# Reading an interface: replacements in a minibinder against a Mobilization protein

The surface covered here has two characters. One part is an exposed strand edge near the start of the target, lined with alternating charged and oily side chains. The other is a set of helices offering an oily groove with charged residues at its rim. The target is a Mobilization protein, or possibly one domain of it, and the binder is an 82-residue minibinder.

Structures and outcomes alike are computed: each effect comes from comparing how a prediction model judged the interfaces, and nothing was measured.

Target sequence: MIKKHIRLEMESNAQTIDELNKEIGQLKCVVGFLMTQLTPDSRQAVIDNLKEFGLNDSAKEFTQFL

Starting binder sequence: NEEDDVVEIDIDLSSYEEKIERAVERAPEKGNPEALLIGILLALLAAIEGLEDVVAELKRKKIKKPIRIKIRMEIDIELPDN

Co-folded model of the target and the binder:
Amino acid sequence: MIKKHIRLEMESNAQTIDELNKEIGQLKCVVGFLMTQLTPDSRQAVIDNLKEFGLNDSAKEFTQFL
Amino acid sequence: NEEDDVVEIDIDLSSYEEKIERAVERAPEKGNPEALLIGILLALLAAIEGLEDVVAELKRKKIKKPIRIKIRMEIDIELPDN
Repeated sequence: MIKKHIRLEMESNAQTIDELNKEIGQLKCVVGFLMTQLTPDSRQAVIDNLKEFGLNDSAKEFTQFL
Repeated sequence: NEEDDVVEIDIDLSSYEEKIERAVERAPEKGNPEALLIGILLALLAAIEGLEDVVAELKRKKIKKPIRIKIRMEIDIELPDN
């Protein structure tokens, strides 16, 4: 058994709401690219878990990668 | 240092930590980078939702100040030996 500890720490310093929206869009592009690295079954698992988390708008948005 | 004109926001994703860990345990392909990547993707998607919620709130309040956001999450993932 291999244990992996993952710490996500992100900081954003945006001068305007528009800059923050741009950063969000860039993150979505990265997520989309990473989704293409998964098998179809794993892409479906991501979408199914988003629904279970209650993140239904995100689940709809990223269904394009199935 | 201390600034009166910066909106500081912490996005707490701790409520997603166990859910993501469980999602990784149920991954179709448990014993390799695939399961790890599922966990990373779910963490990023939770962070994106938090950021979108912040944007909506800032727009509603017509905030025009600089914005500093911190996001933090920690996940422990157990993978079979390979």

The binder meets this surface with three elements. Its first helix places Y16, K19 and I20 near the target's F53. Its second helix lays L37, L41, L42, L45 and I48 along the groove formed by target residues such as V31, L34, L38, V46 and L50. Its second strand, from I67 to L79, runs beside target residues I2 to A14, joined by backbone hydrogen bonds at every other position. Charged pairs surround this core, including binder R26 with target E52, binder E52 with target K28, and binder E74 with target R7.

Each design below changed the best design so far, and its replacements were kept only if the prediction improved.

## K19Y and E74T

Should K19Y and E74T be made together, recognition of the target was predicted to deteriorate, so neither was kept. On the first helix, Y19 still lay against target F53, as K19 had. On the second strand, E74 had rested on target H5 and R7 and formed a salt bridge with R7; T74 made only slight contact with I6 and R7. Losing that charge pair probably contributed, since threonine is shorter and uncharged.

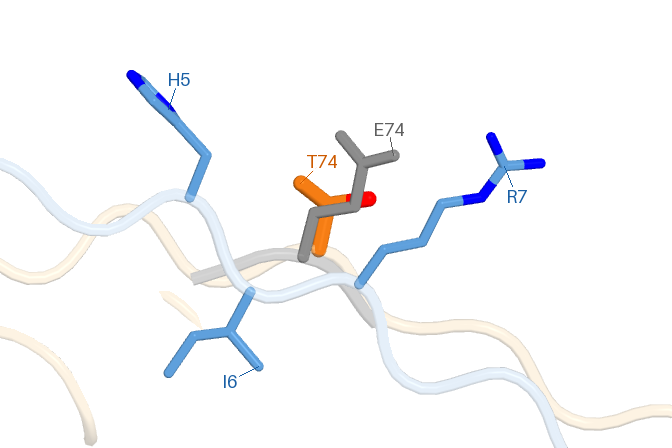
E74T on the binder, with the old side chain gray, the new one orange, and target residues H5, I6 and R7 blue. The close-ups each come from a single predicted structure, whose polar contacts are dashed; the text goes by what most predictions agree on, which may be fewer bonds.

## A23H and V55S

Predicted affinity class for A23H with V55S: compromised. The best design so far stayed in place. H23, on the first helix, kept its contact with target N49 and gained a hydrogen bond to it, but binder R26 lost its own bond to N49. On the second helix, S55 still touched target L20 and added a hydrogen bond to N21. A likely factor is that small, polar serine suits oily L20 less well than valine does.

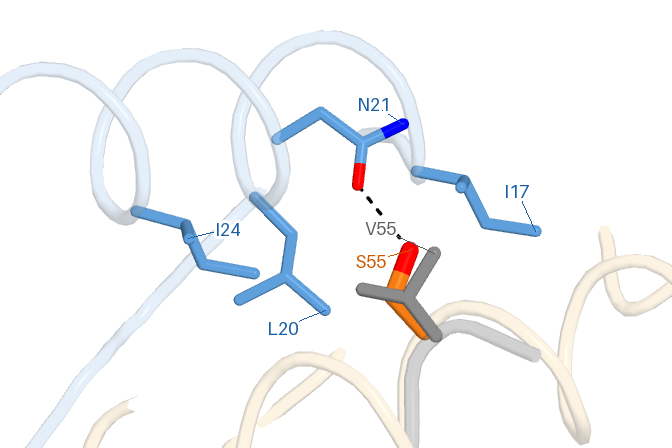
V55S on the binder, beside target residues I17, L20, N21 and I24.

## I20F and D76H

Swap in I20F and D76H, and the binder was predicted to end up far weaker; both were dropped. F20 lay against target F53 from the first helix, just as I20 had. On the strand, H76 kept the hydrogen bond to target H5 and also rested against it. The listed contacts do not explain so large a loss, and the pair leaves open which replacement was responsible.

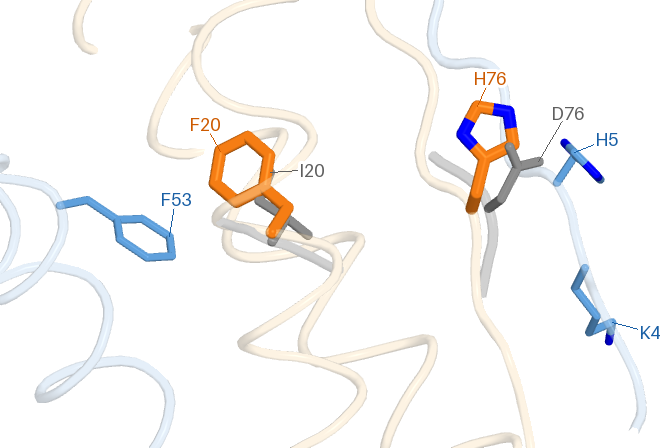
I20F and D76H on the binder, with target residues K4, H5 and F53.

## E52Q and R72G

With E52Q and R72G made, recognition of the target was predicted to continue almost unaltered, and the best design so far was retained. On the second helix, Q52 still met target I24 but gave up the salt bridge with K28. It also removed a negative charge close to target E61, so the two effects may have roughly cancelled. R72, on the strand, had only grazed target L8 and E9, and G72 grazed L8 alone.

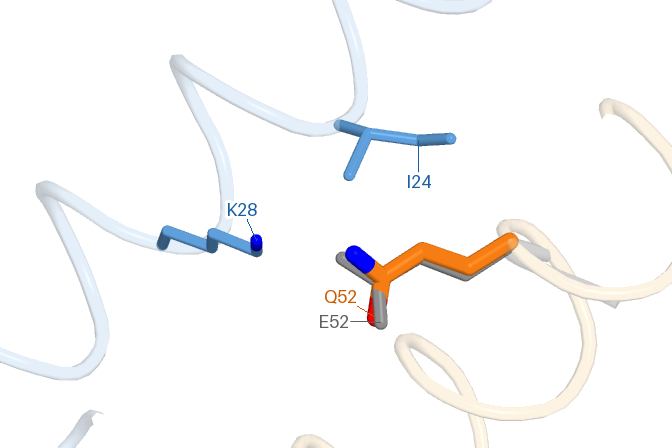
E52Q on the binder, with target residues I24 and K28.

## P28K and M73I

Predicted affinity class for P28K with M73I: about unaltered. Neither was carried forward. At the end of the first helix, P28 had touched target D41, S42 and A45, while K28 held no lasting contact. I73 kept the strand's backbone hydrogen bond with target L8 and added side-chain contact there. That oily contact may have offset what was lost at position 28.

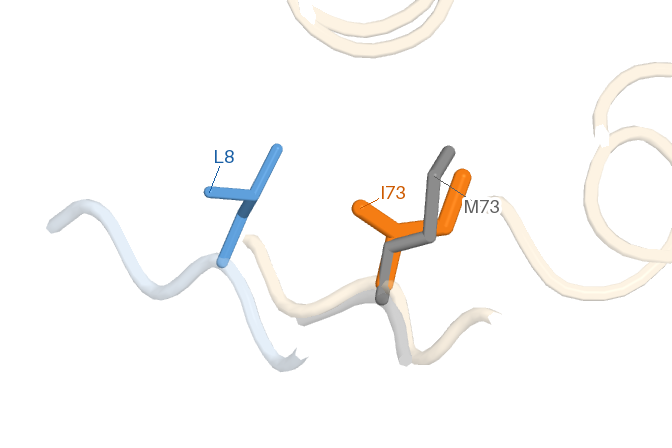
M73I on the binder, beside target residue L8.

## L41W and M73L

Swap in L41W and M73L, and the prediction was a weaker binder, so the best design so far was unchanged. L41 sits mid-helix against target V31, L34, M35 and L38. W41 kept the first three, reached V46, L50 and F62, and formed a hydrogen bond to the backbone of V31. L73 kept its backbone bond with L8 and gained contact with it. Elsewhere, binder R68 lost its salt bridge with target E11. Tryptophan's bulk may have cost more than its extra contacts returned.

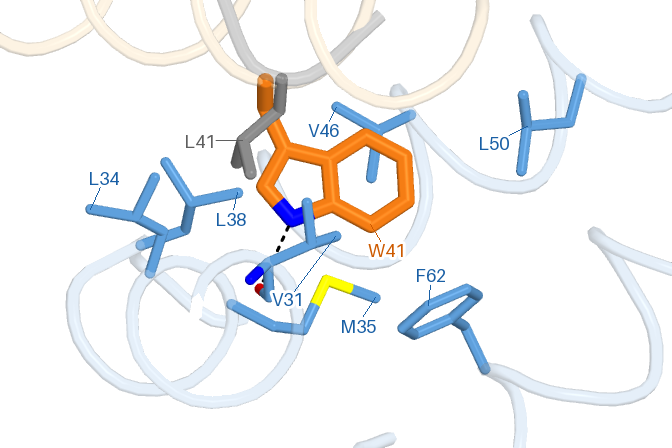
L41W on the binder, with target residues V31, L34, M35, L38, V46, L50 and F62.

## L41P and E74L

Were L41P and E74L introduced, recognition of the target was expected to deteriorate, and both were set aside. P41 made only faint contact with the groove that L41 had filled. L74 still lay against target R7 but lost H5 and the salt bridge. Proline fits poorly in the middle of a helix, which may have hurt here, though the loss of charge at position 74 cannot be separated from it.

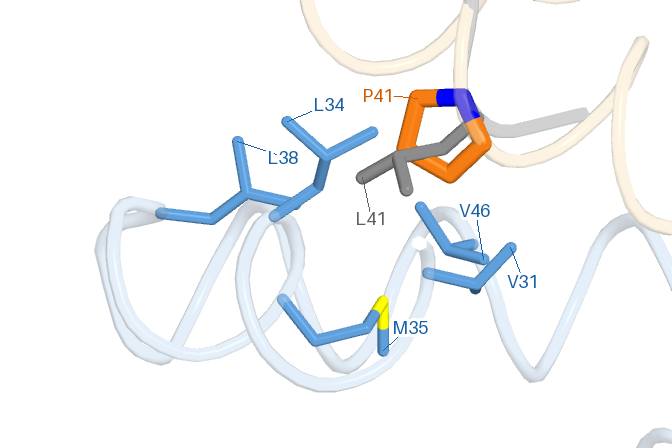
L41P on the binder, with target residues V31, L34, M35, L38 and V46.

## K65T and I77D

Predicted affinity class for K65T with I77D: severely compromised. The best design so far stood. Loop residue 65 only grazed target Q15 before and after. On the strand, D77 kept the backbone hydrogen bond with target K4, but its side chain met K4 instead of oily I6. Farther along, binder I67 lost its backbone bond with A14. A charged side chain in place of an oily one is the likeliest source of the trouble.

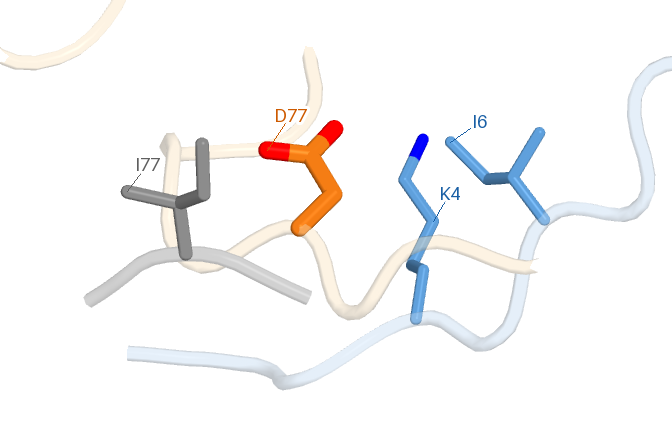
I77D on the binder, with the old binder laid onto the new pose and target residues K4 and I6 drawn.

## L36E, L45I, E49D and I75L

Swap in L36E, L45I, E49D and I75L, and the binder was predicted to end up stronger. All four were carried forward into a new best design so far. At the start of the second helix, L36 had touched target I6; E36 met K4 instead and formed a salt bridge with it. I45 kept contact with V31, L50 and F62, D49 with L55, and L75 its backbone bond with I6. The new charge pair is the clearest candidate for the gain, but the four were not tested apart.

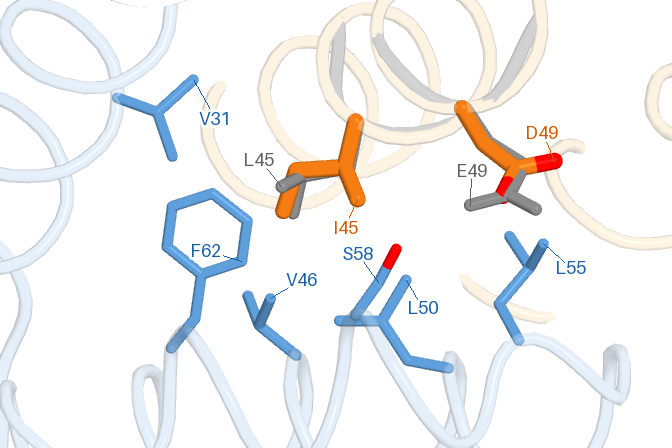
L45I and E49D on the binder, with target residues V31, V46, L50, L55, S58 and F62.

## M73V and L79W

With M73V and L79W in place, recognition of the target was predicted to deteriorate, so neither was kept. V73 retained both its backbone bond and its side-chain contact with target L8. Near the strand's end, W79 kept the backbone bond with I2 and spread over K4 and I6. Meanwhile binder E36 lost its side-chain packing against K4, and L41 lost V46. The large ring may have disturbed its neighbors.

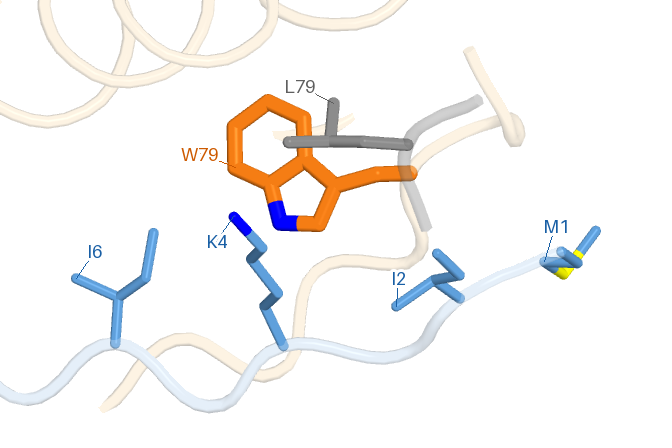
L79W on the binder, with target residues M1, I2, K4 and I6.

## I45L and M73I

Predicted affinity class for I45L with M73I: compromised. The best design so far remained. L45 touched the same target residues as I45: V31, L50 and F62. I73 likewise kept its backbone bond and contact with L8. The changed positions therefore do not explain the result, although nearby binder L41 lost contact with V31 and V46.

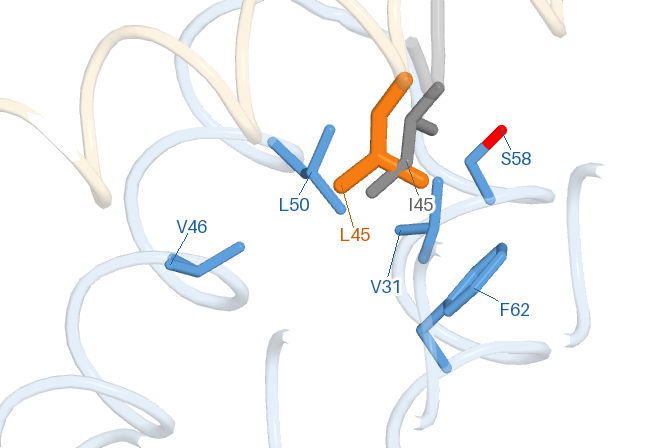
I45L on the binder, with target residues V31, V46, L50, S58 and F62.

## E74L and L79E

Swap in E74L and L79E, and a weaker binder was predicted; both were discarded. L74 again kept target R7 while losing H5 and the salt bridge. E79 held its backbone bond with I2 and gained a salt bridge with K4. Since binder E36 already paired with K4, the second acid may have added little to balance the charge pair lost at R7.

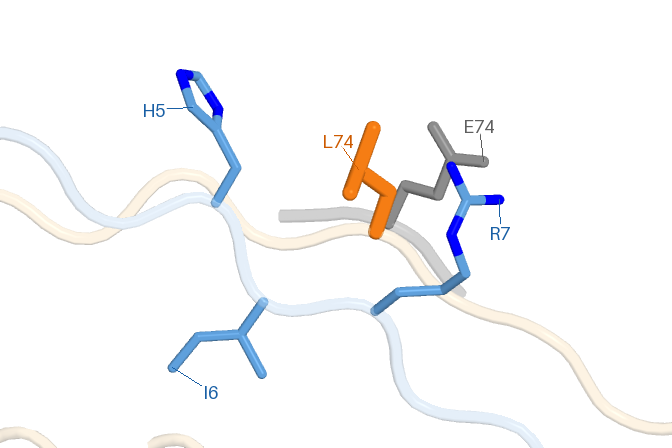
E74L on the binder, with target residues H5, I6 and R7.

## D49Y and L51V

If D49Y and L51V were made, recognition of the target was predicted to deteriorate, and the best design so far was kept. Both residues lie on the second helix. Y49 still met target L55, and V51 still met I24, so the contacts at these sites do not account for the loss. Valine is smaller than leucine and may have covered I24 less fully.

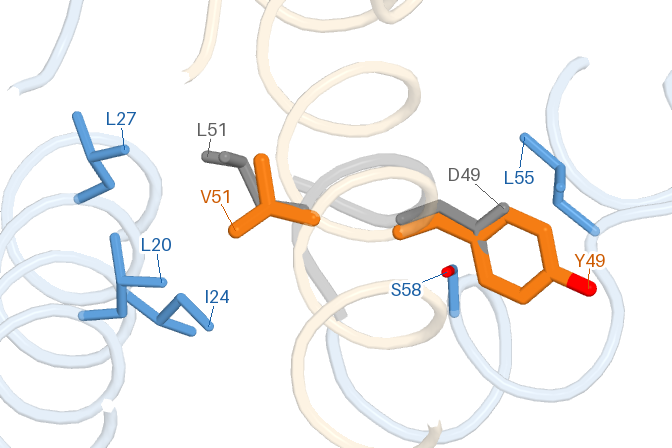
D49Y and L51V on the binder, with target residues L20, I24, L27, L55 and S58.

## I48V, K64Q, I69E and D76E

Predicted affinity class for I48V, K64Q, I69E and D76E: compromised. None was carried forward. V48 kept target L27 and K28, and Q64 grazed Q15 as K64 had. E76 lost the hydrogen bond to H5. On the strand, E69 kept its backbone bond with S12 and added a side-chain bond there, but gave up oily L20 and came near target E23. That repulsion between like charges probably hurt, though four changes arrived together.

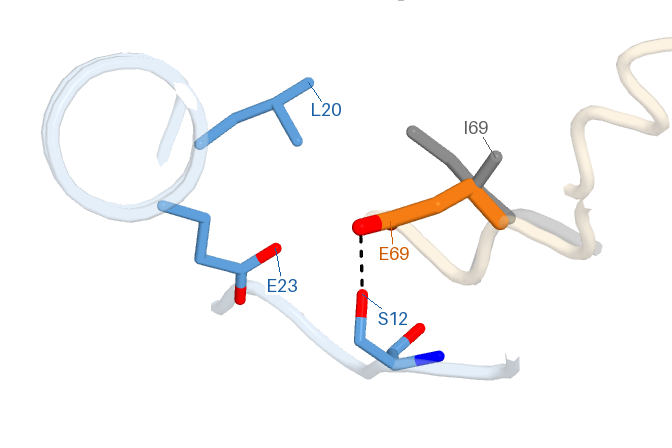
I69E on the binder, with target residues S12, L20 and E23.

## A46F, E52V, P66T and I77D

Swap in A46F, E52V, P66T and I77D, and the binder was predicted to end up much weaker, so all four were rejected. F46 took up contact with target F53 and L55, while binder Y16 lost both and I20 lost F53. V52 kept I24 but not the salt bridge with K28, and T66 only grazed Q15. D77 lost its backbone bond with K4 and kept only slight contact. As before, an acid was probably a poor substitute for oily I77.

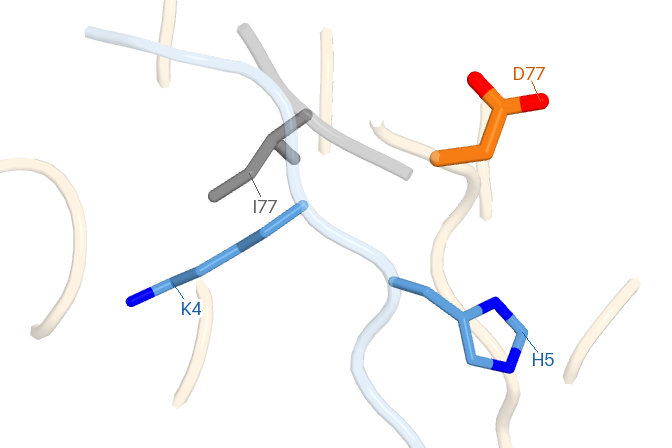
I77D on the binder, with the old binder laid onto the new pose and target residues K4 and H5 drawn.

## I45M, K59L, P66N and E74Y

Should I45M, K59L, P66N and E74Y be combined, recognition of the target was predicted to deteriorate, and the best design so far was unchanged. M45 kept all of I45's contacts and added M35 and V46. L59 still met I17, but N66 lost its hold on Q15. Y74 kept R7 while losing H5 and the salt bridge. The missing charge pair is again a plausible contributor.

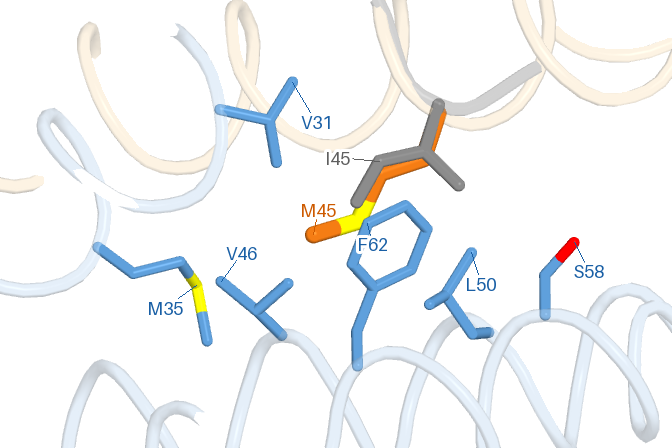
I45M on the binder, with target residues V31, M35, V46, L50, S58 and F62.

## I45L, I67F, I71E and D76A

Predicted affinity class for I45L, I67F, I71E and D76A: about unaltered. None was adopted. L45 kept its contacts, and E71 kept its backbone bond with target M10. F67 shifted its backbone bond from A14 to Q15, and its side chain from I17 to Q15, T16 and L20. A76 lost the bond to H5, and binder R68 lost E11 and N13. The larger phenylalanine's new contacts may have balanced those losses.

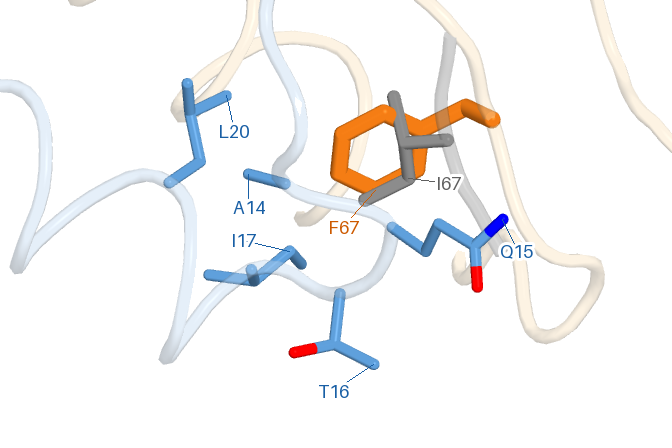
I67F on the binder, with target residues A14, Q15, T16, I17 and L20.

## I45L and K64G

Swap in I45L and K64G, and the binder was predicted to perform about like the best design so far, which was retained. L45 again met V31, L50 and F62. In the loop, K64 had only grazed Q15, and G64 made no lasting contact. Leucine and isoleucine are both oily and equal in size, which probably explains the small effect.

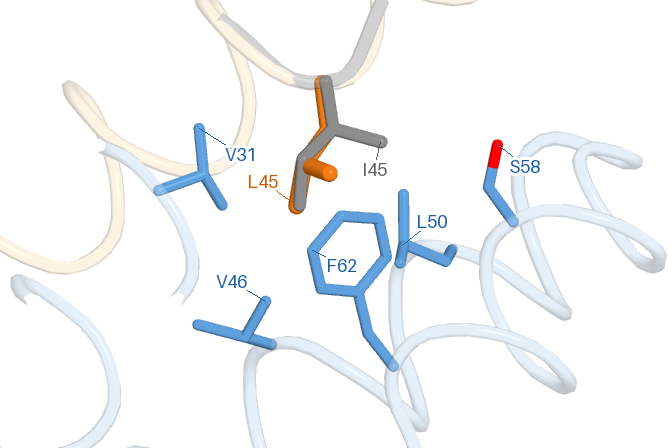
I45L on the binder, with target residues V31, V46, L50, S58 and F62.

## K59R and I63V

With K59R and I63V made, recognition of the target was predicted to improve, and both were carried forward. Near the end of the second helix, R59 kept K59's contact with target I17 and added a salt bridge with D18. V63 only grazed I17, as I63 had, while binder V55 gained contact with I24. The new charge pair probably helped, though the two replacements were not separated.

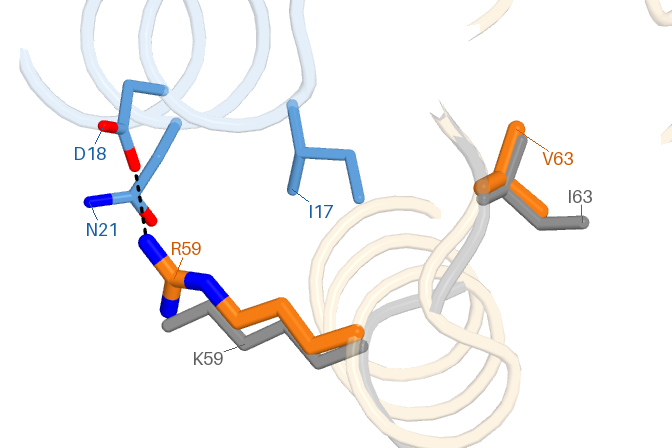
K59R and I63V on the binder, with target residues I17, D18 and N21.

## The final design

This last design was the best overall, and was predicted to bind better than the start. It carries L36E, L45I, E49D, K59R, I63V and I75L.

Final binder sequence: NEEDDVVEIDIDLSSYEEKIERAVERAPEKGNPEAELIGILLALIAAIDGLEDVVAELRRKKVKKPIRIKIRMELDIELPDN

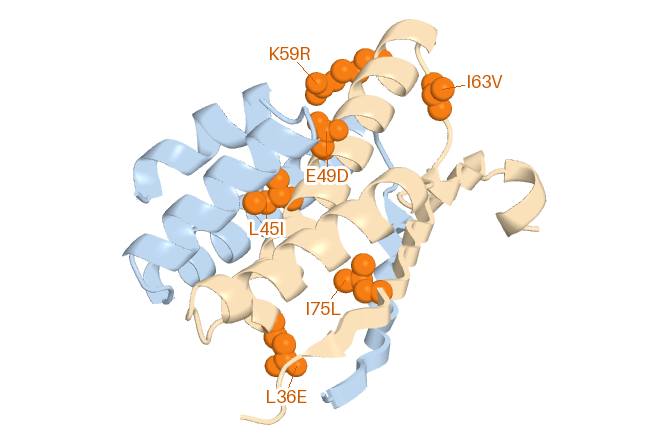
The whole final complex, with the target pale blue, the binder pale orange, and side chains that differ from the start shown as orange spheres.

## What this target wants from a binder

The predictions favor an oily second helix. L41 deserves particular care: both tryptophan and proline there accompanied losses. Position 45 is more tolerant, since leucine and isoleucine kept the same contacts and swapping them often changed little. At V55, L51 and I69, which face target L20 or I24, oily side chains of the original size are the cautious choice.

Along the strand, the predictions favor keeping the backbone pairing with target residues I2 to A14 and an oily residue at 77. Aspartate there appeared in two heavily weakened designs, each with other changes. Position 79 fared poorly with either tryptophan or glutamate, again in company.

Charge is best matched to the target's own. Acid at binder position 36 suits target K4, and arginine at 59 suits D18; both arrived in improved designs. Glutamate at 74 is worth keeping near R7, as threonine, leucine and tyrosine all coincided with losses, although the final model shows contact there without a salt bridge. Acid near target E23 is best avoided.

Not every contact mattered equally. Designs without the E52 to K28 salt bridge, the P28 contacts, or the D76 bond to H5 could still be predicted about level. Most replacements were tried in groups, so these lessons are leads for testing one change at a time, not settled rules.